# Side-chain swaps in a nanobody against ClpS

A lysine projected from a helix of the target, the ATP-dependent Clp protease adaptor ClpS from Bacteroidota, at a site that also took in aromatic residues and a neighbouring strand. The binder was a nanobody (VHH), numbered sequentially along its chain. All structures and outcomes here came from computation, not from an assay.

Target sequence: MSSTTPLKQRKAKTIAAIPFYLMVYNDDINTFDYVIKTLMEVCGHELPQATQCTYLIHYKGSCSVKEGAYHELLPIKELLFSKGLCAGLST

Starting binder: QVQLQESGGGLVQAGGSLRLSCAASGHTSSIIANGWFRQAPGKEREFVGAIRVKDGRASYADSVKDRFTISRDNAKNTVYLEMNNLKPEDTAVYYCAADVYVSGGRRGPHSRDYWGQGTQVTVSS

This is the structural model for those sequences.
Amino acid sequence: MSSTTPLKQRKAKTIAAIPFYLMVYNDDINTFDYVIKTLMEVCGHELPQATQCTYLIHYKGSCSVKEGAYHELLPIKELLFSKGLCAGLST
Amino acid sequence: QVQLQESGGGLVQAGGSLRLSCAASGHTSSIIANGWFRQAPGKEREFVGAIRVKDGRASYADSVKDRFTISRDNAKNTVYLEMNNLKPEDTAVYYCAADVYVSGGRRGPHSRDYWGQGTQVTVSS
Repeated sequence: MSSTTPLKQRKAKTIAAIPFYLMVYNDDINTFDYVIKTLMEVCGHELPQATQCTYLIHYKGSCSVKEGAYHELLPIKELLFSKGLCAGLST
Repeated sequence: QVQLQESGGGLVQAGGSLRLSCAASGHTSSIIANGWFRQAPGKEREFVGAIRVKDGRASYADSVKDRFTISRDNAKNTVYLEMNNLKPEDTAVYYCAADVYVSGGRRGPHSRDYWGQGTQVTVSS
């Protein structure tokens, strides 16, 4: 039931919802290893994704680390911030 | 710093309507989004809806989608929640939130969420 049908409805609802992006910005304080570890723990990144995002944060100034609805991203943003990263929502 | 103040809560009979207001003061020019949440006694806070400041588009939780409307007056920095066809299940403390971009400071760029104190809505049968 849920695995065969709801994906289209959830995708359509997500597409119709206003999308937000969870950003991490460069801070010159945290090490590459710490940022990588934190992204894996908090955002669920695998090592390659966390590593790529960490390079973009450092060399490009920011990276989108997760996309989702407003209420889904807020607690994740706060957790990243509590762990010392510069995080914010963007559109 | 941003401060949020909800108003407009109260007691209303089922089927009735209320409009909540949330006025923002302080450094309001960098508000990215406003949200409405609610919490009934003994329950976790739940999402009601949100509005994106840049284009005024809103989204809603399924439970309120056809009955509630979010709008924003950008000149007044005030967001509204229009609640129609109210049900006893809508009884809760309603909180507004704002997510605000911060460009600088000690930590560098980020965004910060601010919350109001809440306003009680009670829907009697």

Each round altered the binder's parent sequence, meaning the best design up to that point.

## Round 1

The p.Asp99Glu variant gained predicted affinity and became the parent sequence. Like the aspartate before it, this CDR3 glutamate formed a salt bridge with target Lys77 and rested against Leu89. Binder Ile32 now reached Leu89 too. The extra methylene may have let the charges pair at a more comfortable distance.

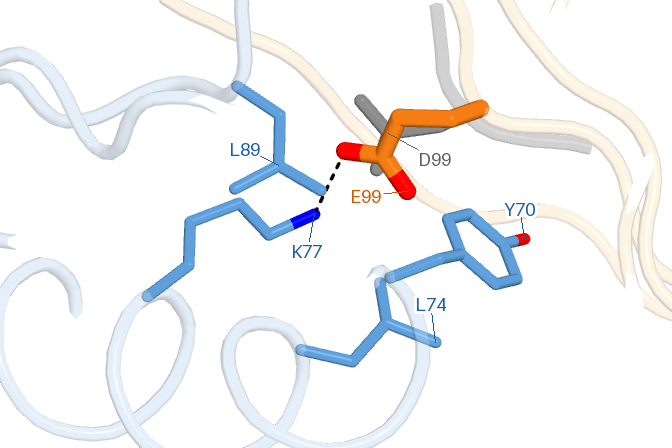
The p.Asp99Glu swap (old side chain gray, new orange) with target Tyr70, Leu74, Lys77 and Leu89 (blue). Each close-up shows one of several predicted models, with close polar atoms joined by dashes; only those that persist from model to model count as bonds in the text.

## Round 2

Compared with the parent sequence, the binder carrying p.Ser111Tyr showed a large loss of predicted affinity. In CDR3, Ser111 had lain against target Gly88, with hydrogen bonds involving backbone atoms to Lys77, Ala87 and Leu89. The variant could not be placed reliably, suggesting that so close an approach left no room for a ring.

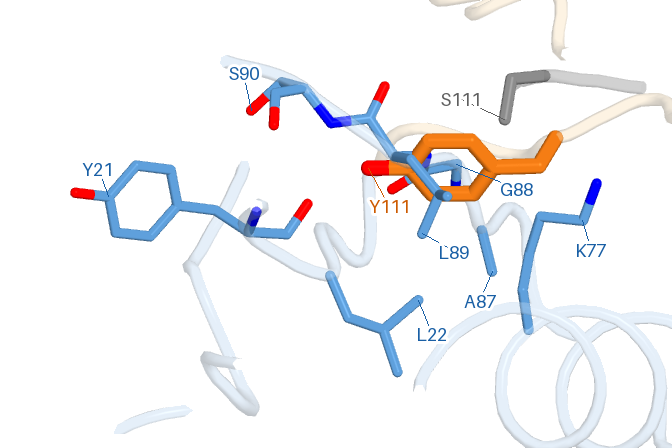
The p.Ser111Tyr swap, overlaid on the parent's pose, with target Lys77, Ala87, Gly88 and Leu89.

## Round 3

With p.Glu99Tyr, the binder was predicted to bind far more weakly than the parent sequence. No dependable complex emerged. Tyrosine could not reproduce the salt bridge to target Lys77, and its bulk may have added to the cost.

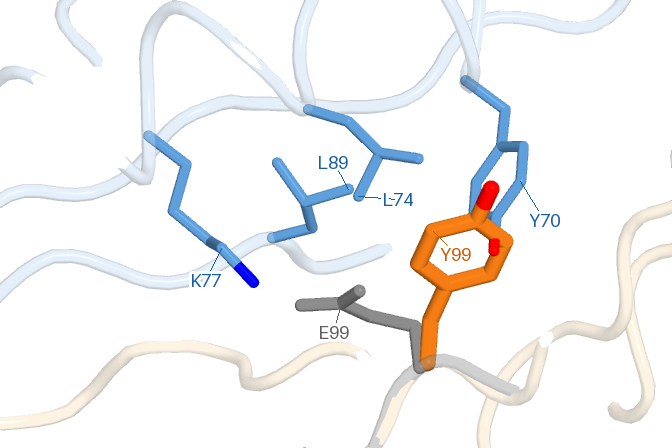
The p.Glu99Tyr swap, overlaid on the parent's pose, with target Lys77 and Leu89.

## Round 4

The p.Gly35Arg/p.Asp113Leu change hurt modelled binding severely. Gly35, in CDR1, had only grazed target Tyr70. Asp113, in CDR3, had touched Leu74 and paired with Lys77, while lying near the like-charged Glu78. The variant's placement was uncertain, and either crowding by arginine or an oily leucine among charges could have been responsible.

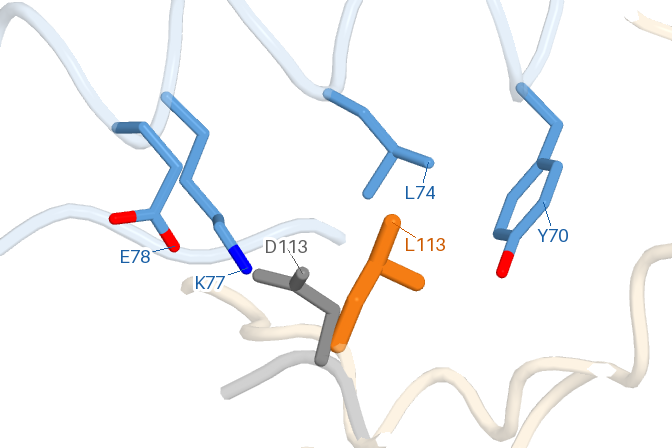
The p.Asp113Leu swap, overlaid on the parent's pose, with target Leu74, Lys77 and Glu78.

## Round 5

Relative to the parent sequence, p.Arg107Thr/p.Ser111Leu was predicted to be highly detrimental. Arg107, in CDR3, had merely brushed target Phe81 and Cys86, whereas Ser111 had sat tightly against the Ala87–Leu89 strand. No credible binding mode remained. Crowding at 111 would fit round 2, although the swaps were not separated.

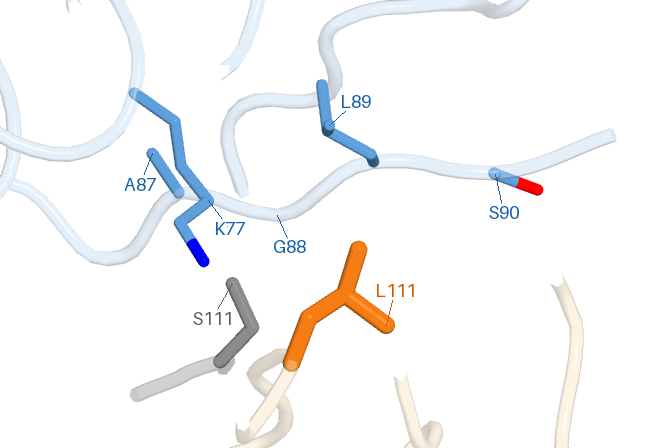
The p.Ser111Leu swap with target Lys77, Ala87, Gly88 and Leu89.

## Round 6

The p.Ala50Leu/p.Arg57Thr variant lost much of its predicted affinity. In CDR2, Ala50 had nestled against target Tyr70, and Arg57 against Ile18. The variant had no trustworthy pose. Leucine may have been too large beside the ring, or threonine too short to reach Ile18.

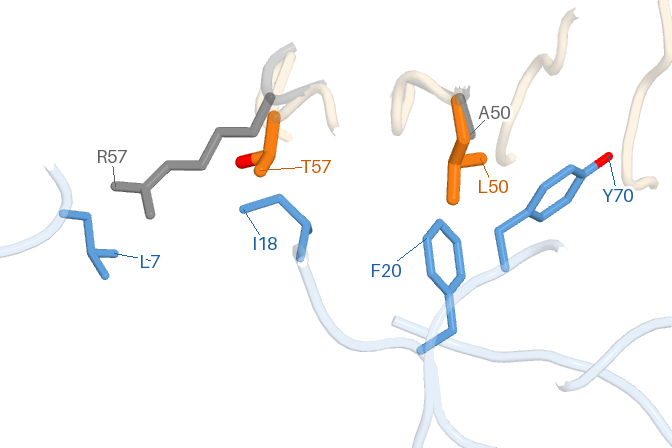
The p.Ala50Leu/p.Arg57Thr swaps, overlaid on the parent's pose, with target Ile18, Phe20 and Tyr70.

## Round 7

Against the parent sequence, the binder carrying p.Gly35Asp showed a steep fall in computed affinity. Glycine's faint contact with target Tyr70 gave way to an unresolved binding mode. As with arginine in round 4, a charged side chain may have been forced into a space with little room or water.

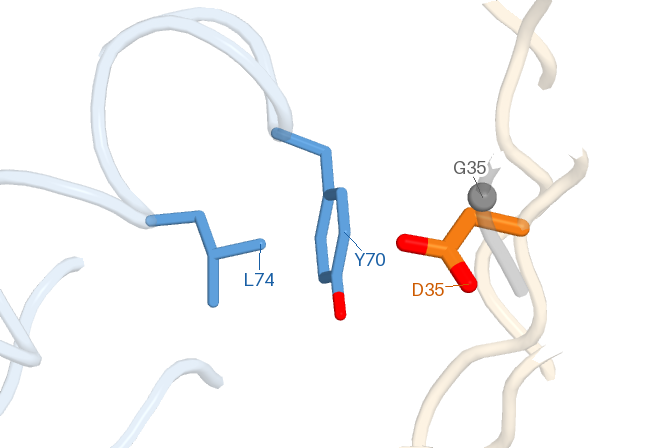
The p.Gly35Asp swap with target Tyr70 and Leu74.

## Round 8

With p.Ser111Thr/p.Arg112Ile, the binder was expected to bind about as strongly as the parent sequence, which was retained. Thr111 preserved serine's hydrogen bonds and its fit against target Gly88, so an added methyl seemed tolerable. Next along CDR3, Arg112 had skimmed Lys77 and Phe81, and isoleucine skimmed only Lys77.

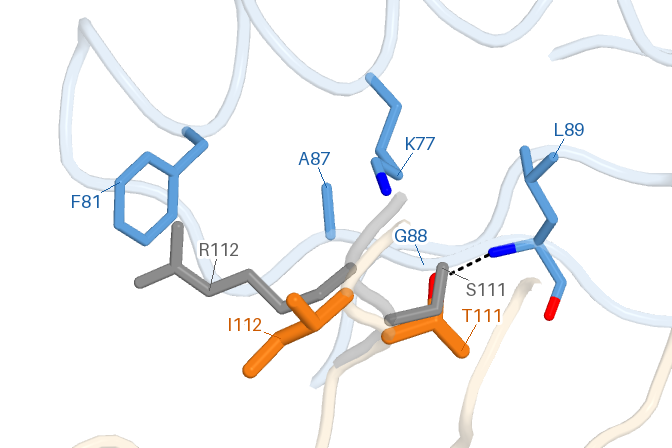
The p.Ser111Thr/p.Arg112Ile swaps with target Lys77, Phe81 and Ala87–Leu89.

## Round 9

The p.Asp113Tyr change badly hurt predicted binding. It removed an acidic partner of target Lys77, and the complex could no longer be modelled with confidence. Lost charge and added bulk beside the helix were both possible causes, which this swap could not distinguish.

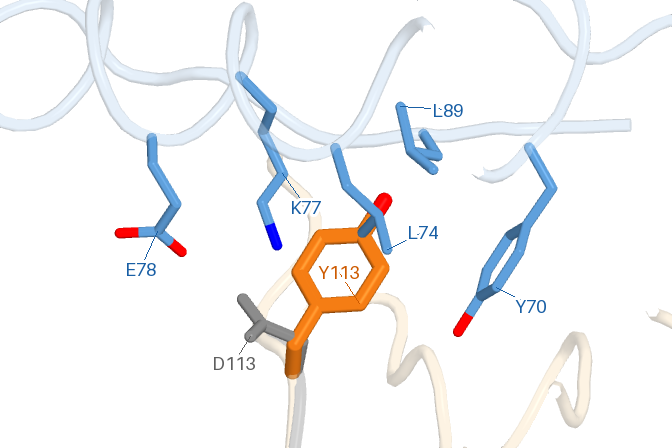
The p.Asp113Tyr swap, overlaid on the parent's pose, with target Leu74, Lys77 and Glu78.

## Round 10

The pair p.Ala98Asn/p.Glu99Gly was computed to be strongly detrimental relative to the parent sequence. Ala98, in CDR3, had made only glancing contact with target Tyr70, while Glu99 had engaged Lys77 and Leu89. No convincing arrangement was found. Losing the salt bridge would fit round 3, but Asn98 may also have contributed.

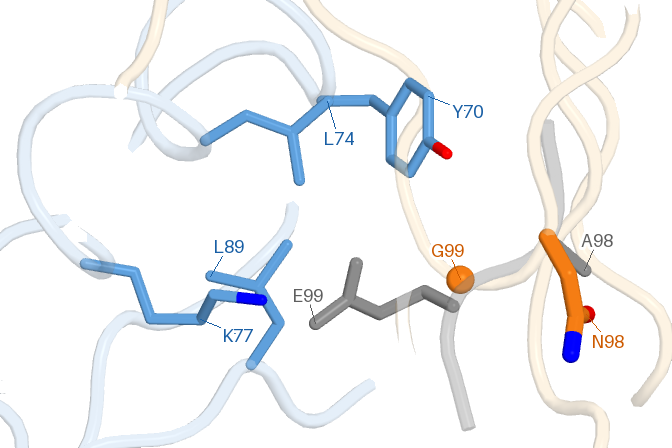
The p.Ala98Asn/p.Glu99Gly swaps, overlaid on the parent's pose, with target Tyr70, Lys77 and Leu89.

## Round 11

The p.His110Tyr/p.Ser111Thr variant gained predicted affinity, and both swaps were carried forward. In CDR3, His110 had hovered near target Tyr25, Phe81, Ala87 and Gly88, whereas tyrosine settled against Phe81. Thr111 kept serine's contacts, and binder Arg107 picked up Ile29. Better aromatic packing was a plausible explanation, though neither swap was tested alone.

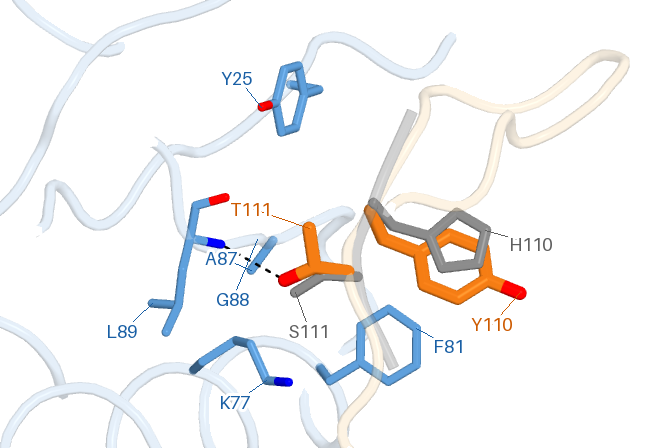
The p.His110Tyr/p.Ser111Thr swaps with target Tyr25, Lys77, Phe81 and Ala87–Leu89.

## Round 12

The binder carrying p.Asp113Asn showed essentially no change in modelled affinity, and the parent sequence stayed. The neutral amide gave up the salt bridge to target Lys77 but escaped the like charge of Glu78. It also hydrogen-bonded to Tyr70 and touched Leu74. These effects apparently balanced, pointing to bulk as the likelier problem in round 9.

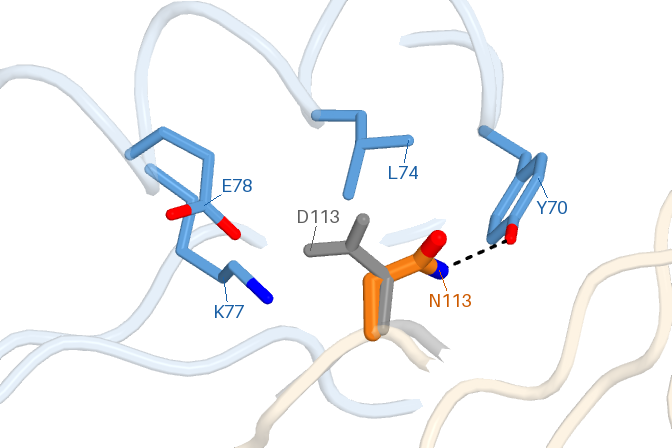
The p.Asp113Asn swap with target Tyr70, Leu74, Lys77 and Glu78.

## Round 13

With p.Ala33Val/p.Ser103Arg, the binder was predicted to bind more weakly than the parent sequence. In CDR1, Ala33 had lain against target Phe20, and valine touched Tyr70 as well. However, binder Ile32 lost Leu89 and binder Arg52 lost Phe20. Position 103, in CDR3, made no lasting target contact as serine or arginine.

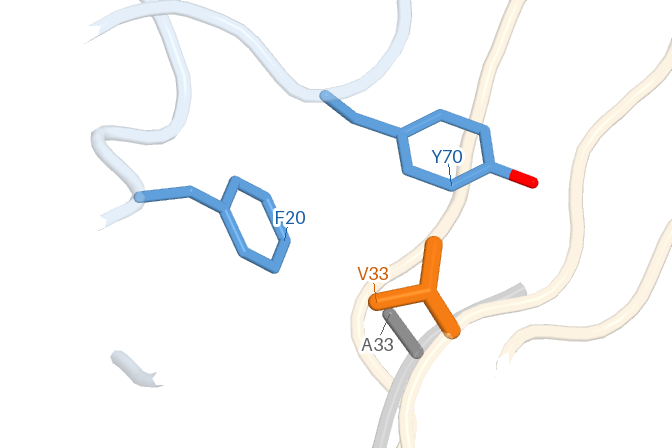
The p.Ala33Val swap with target Phe20 and Tyr70.

## Round 14

On its own, p.Ala33Val hurt computed binding greatly. Valine again met target Phe20 and Tyr70, and the same Ile32 and Arg52 contacts disappeared, although binder Trp115 gained Leu74. The branched side chain probably propped its neighbours away from the target. The contacts did not explain why the loss was milder with Arg103.

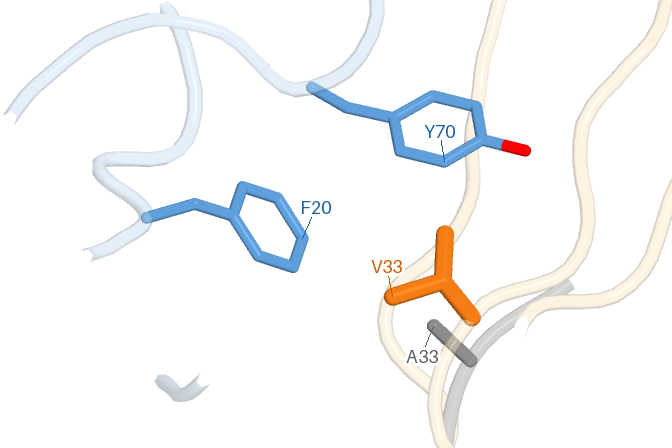
The p.Ala33Val swap with target Phe20 and Tyr70.

## Round 15

Relative to the parent sequence, p.Thr111Asn was expected to be very detrimental. Threonine's close fit along target Ala87–Leu89 was replaced by an unreliable pose. Polarity alone was evidently insufficient: like tyrosine and leucine, asparagine extends further than serine or threonine, and may have pushed the backbones apart.

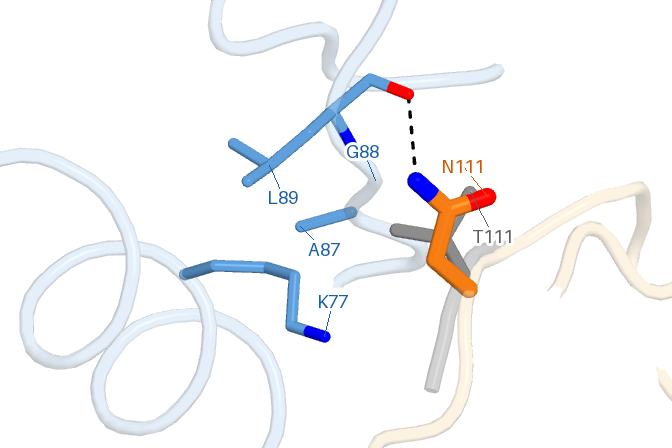
The p.Thr111Asn swap with target Lys77, Ala87, Gly88 and Leu89.

## Round 16

The p.Asp113Gly variant gained predicted affinity and became the parent sequence. Aspartate had paired with target Lys77 at the price of sitting near Glu78, whereas glycine only skirted both. Removing the repulsion was probably not the whole story, since asparagine had done so without benefit. Extra room or backbone freedom may have helped CDR3 settle.

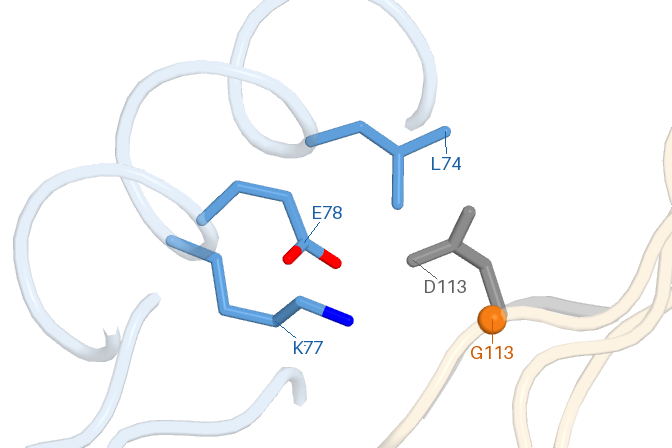
The p.Asp113Gly swap with target Leu74, Lys77 and Glu78.

## The best design

The best design overall carried p.Asp99Glu/p.His110Tyr/p.Ser111Thr/p.Asp113Gly, all in CDR3. It was predicted to bind far better than the starting binder, with a confidently modelled interface.

Final binder: QVQLQESGGGLVQAGGSLRLSCAASGHTSSIIANGWFRQAPGKEREFVGAIRVKDGRASYADSVKDRFTISRDNAKNTVYLEMNNLKPEDTAVYYCAAEVYVSGGRRGPYTRGYWGQGTQVTVSS

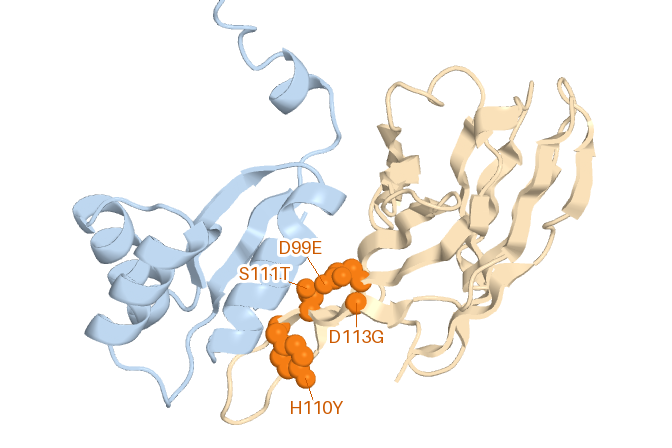
The whole final complex, with the target pale blue, the binder pale orange and the side chains that differ from the start as orange spheres.

## What ClpS wanted from a binder

The predictions favored a CDR3 anchored on target Lys77 and the Ala87–Leu89 strand. Binder position 99 called for an acid, preferably glutamate, and position 111 for a small serine or threonine that allowed backbone pairing. Tyrosine at 110, packed against target Phe81 and Cys86, was favored in combination with Thr111. At 113, beside target Glu78, glycine did best and the salt bridge was dispensable.

Around target Phe20 and Tyr70, the predictions favored keeping binder Ala33 and Gly35 small, and probably Ala50 too. Further support came from binder Phe37 and Phe47 at target His71, Ile32 at Leu89, and Arg52, Lys54 and Arg57 across Ile18, Phe20 and Thr91, although none was varied alone.

The modelled results argued against losing the acid at 99, anything longer than threonine at 111, bulk at 113, valine at 33 and charged side chains at 35.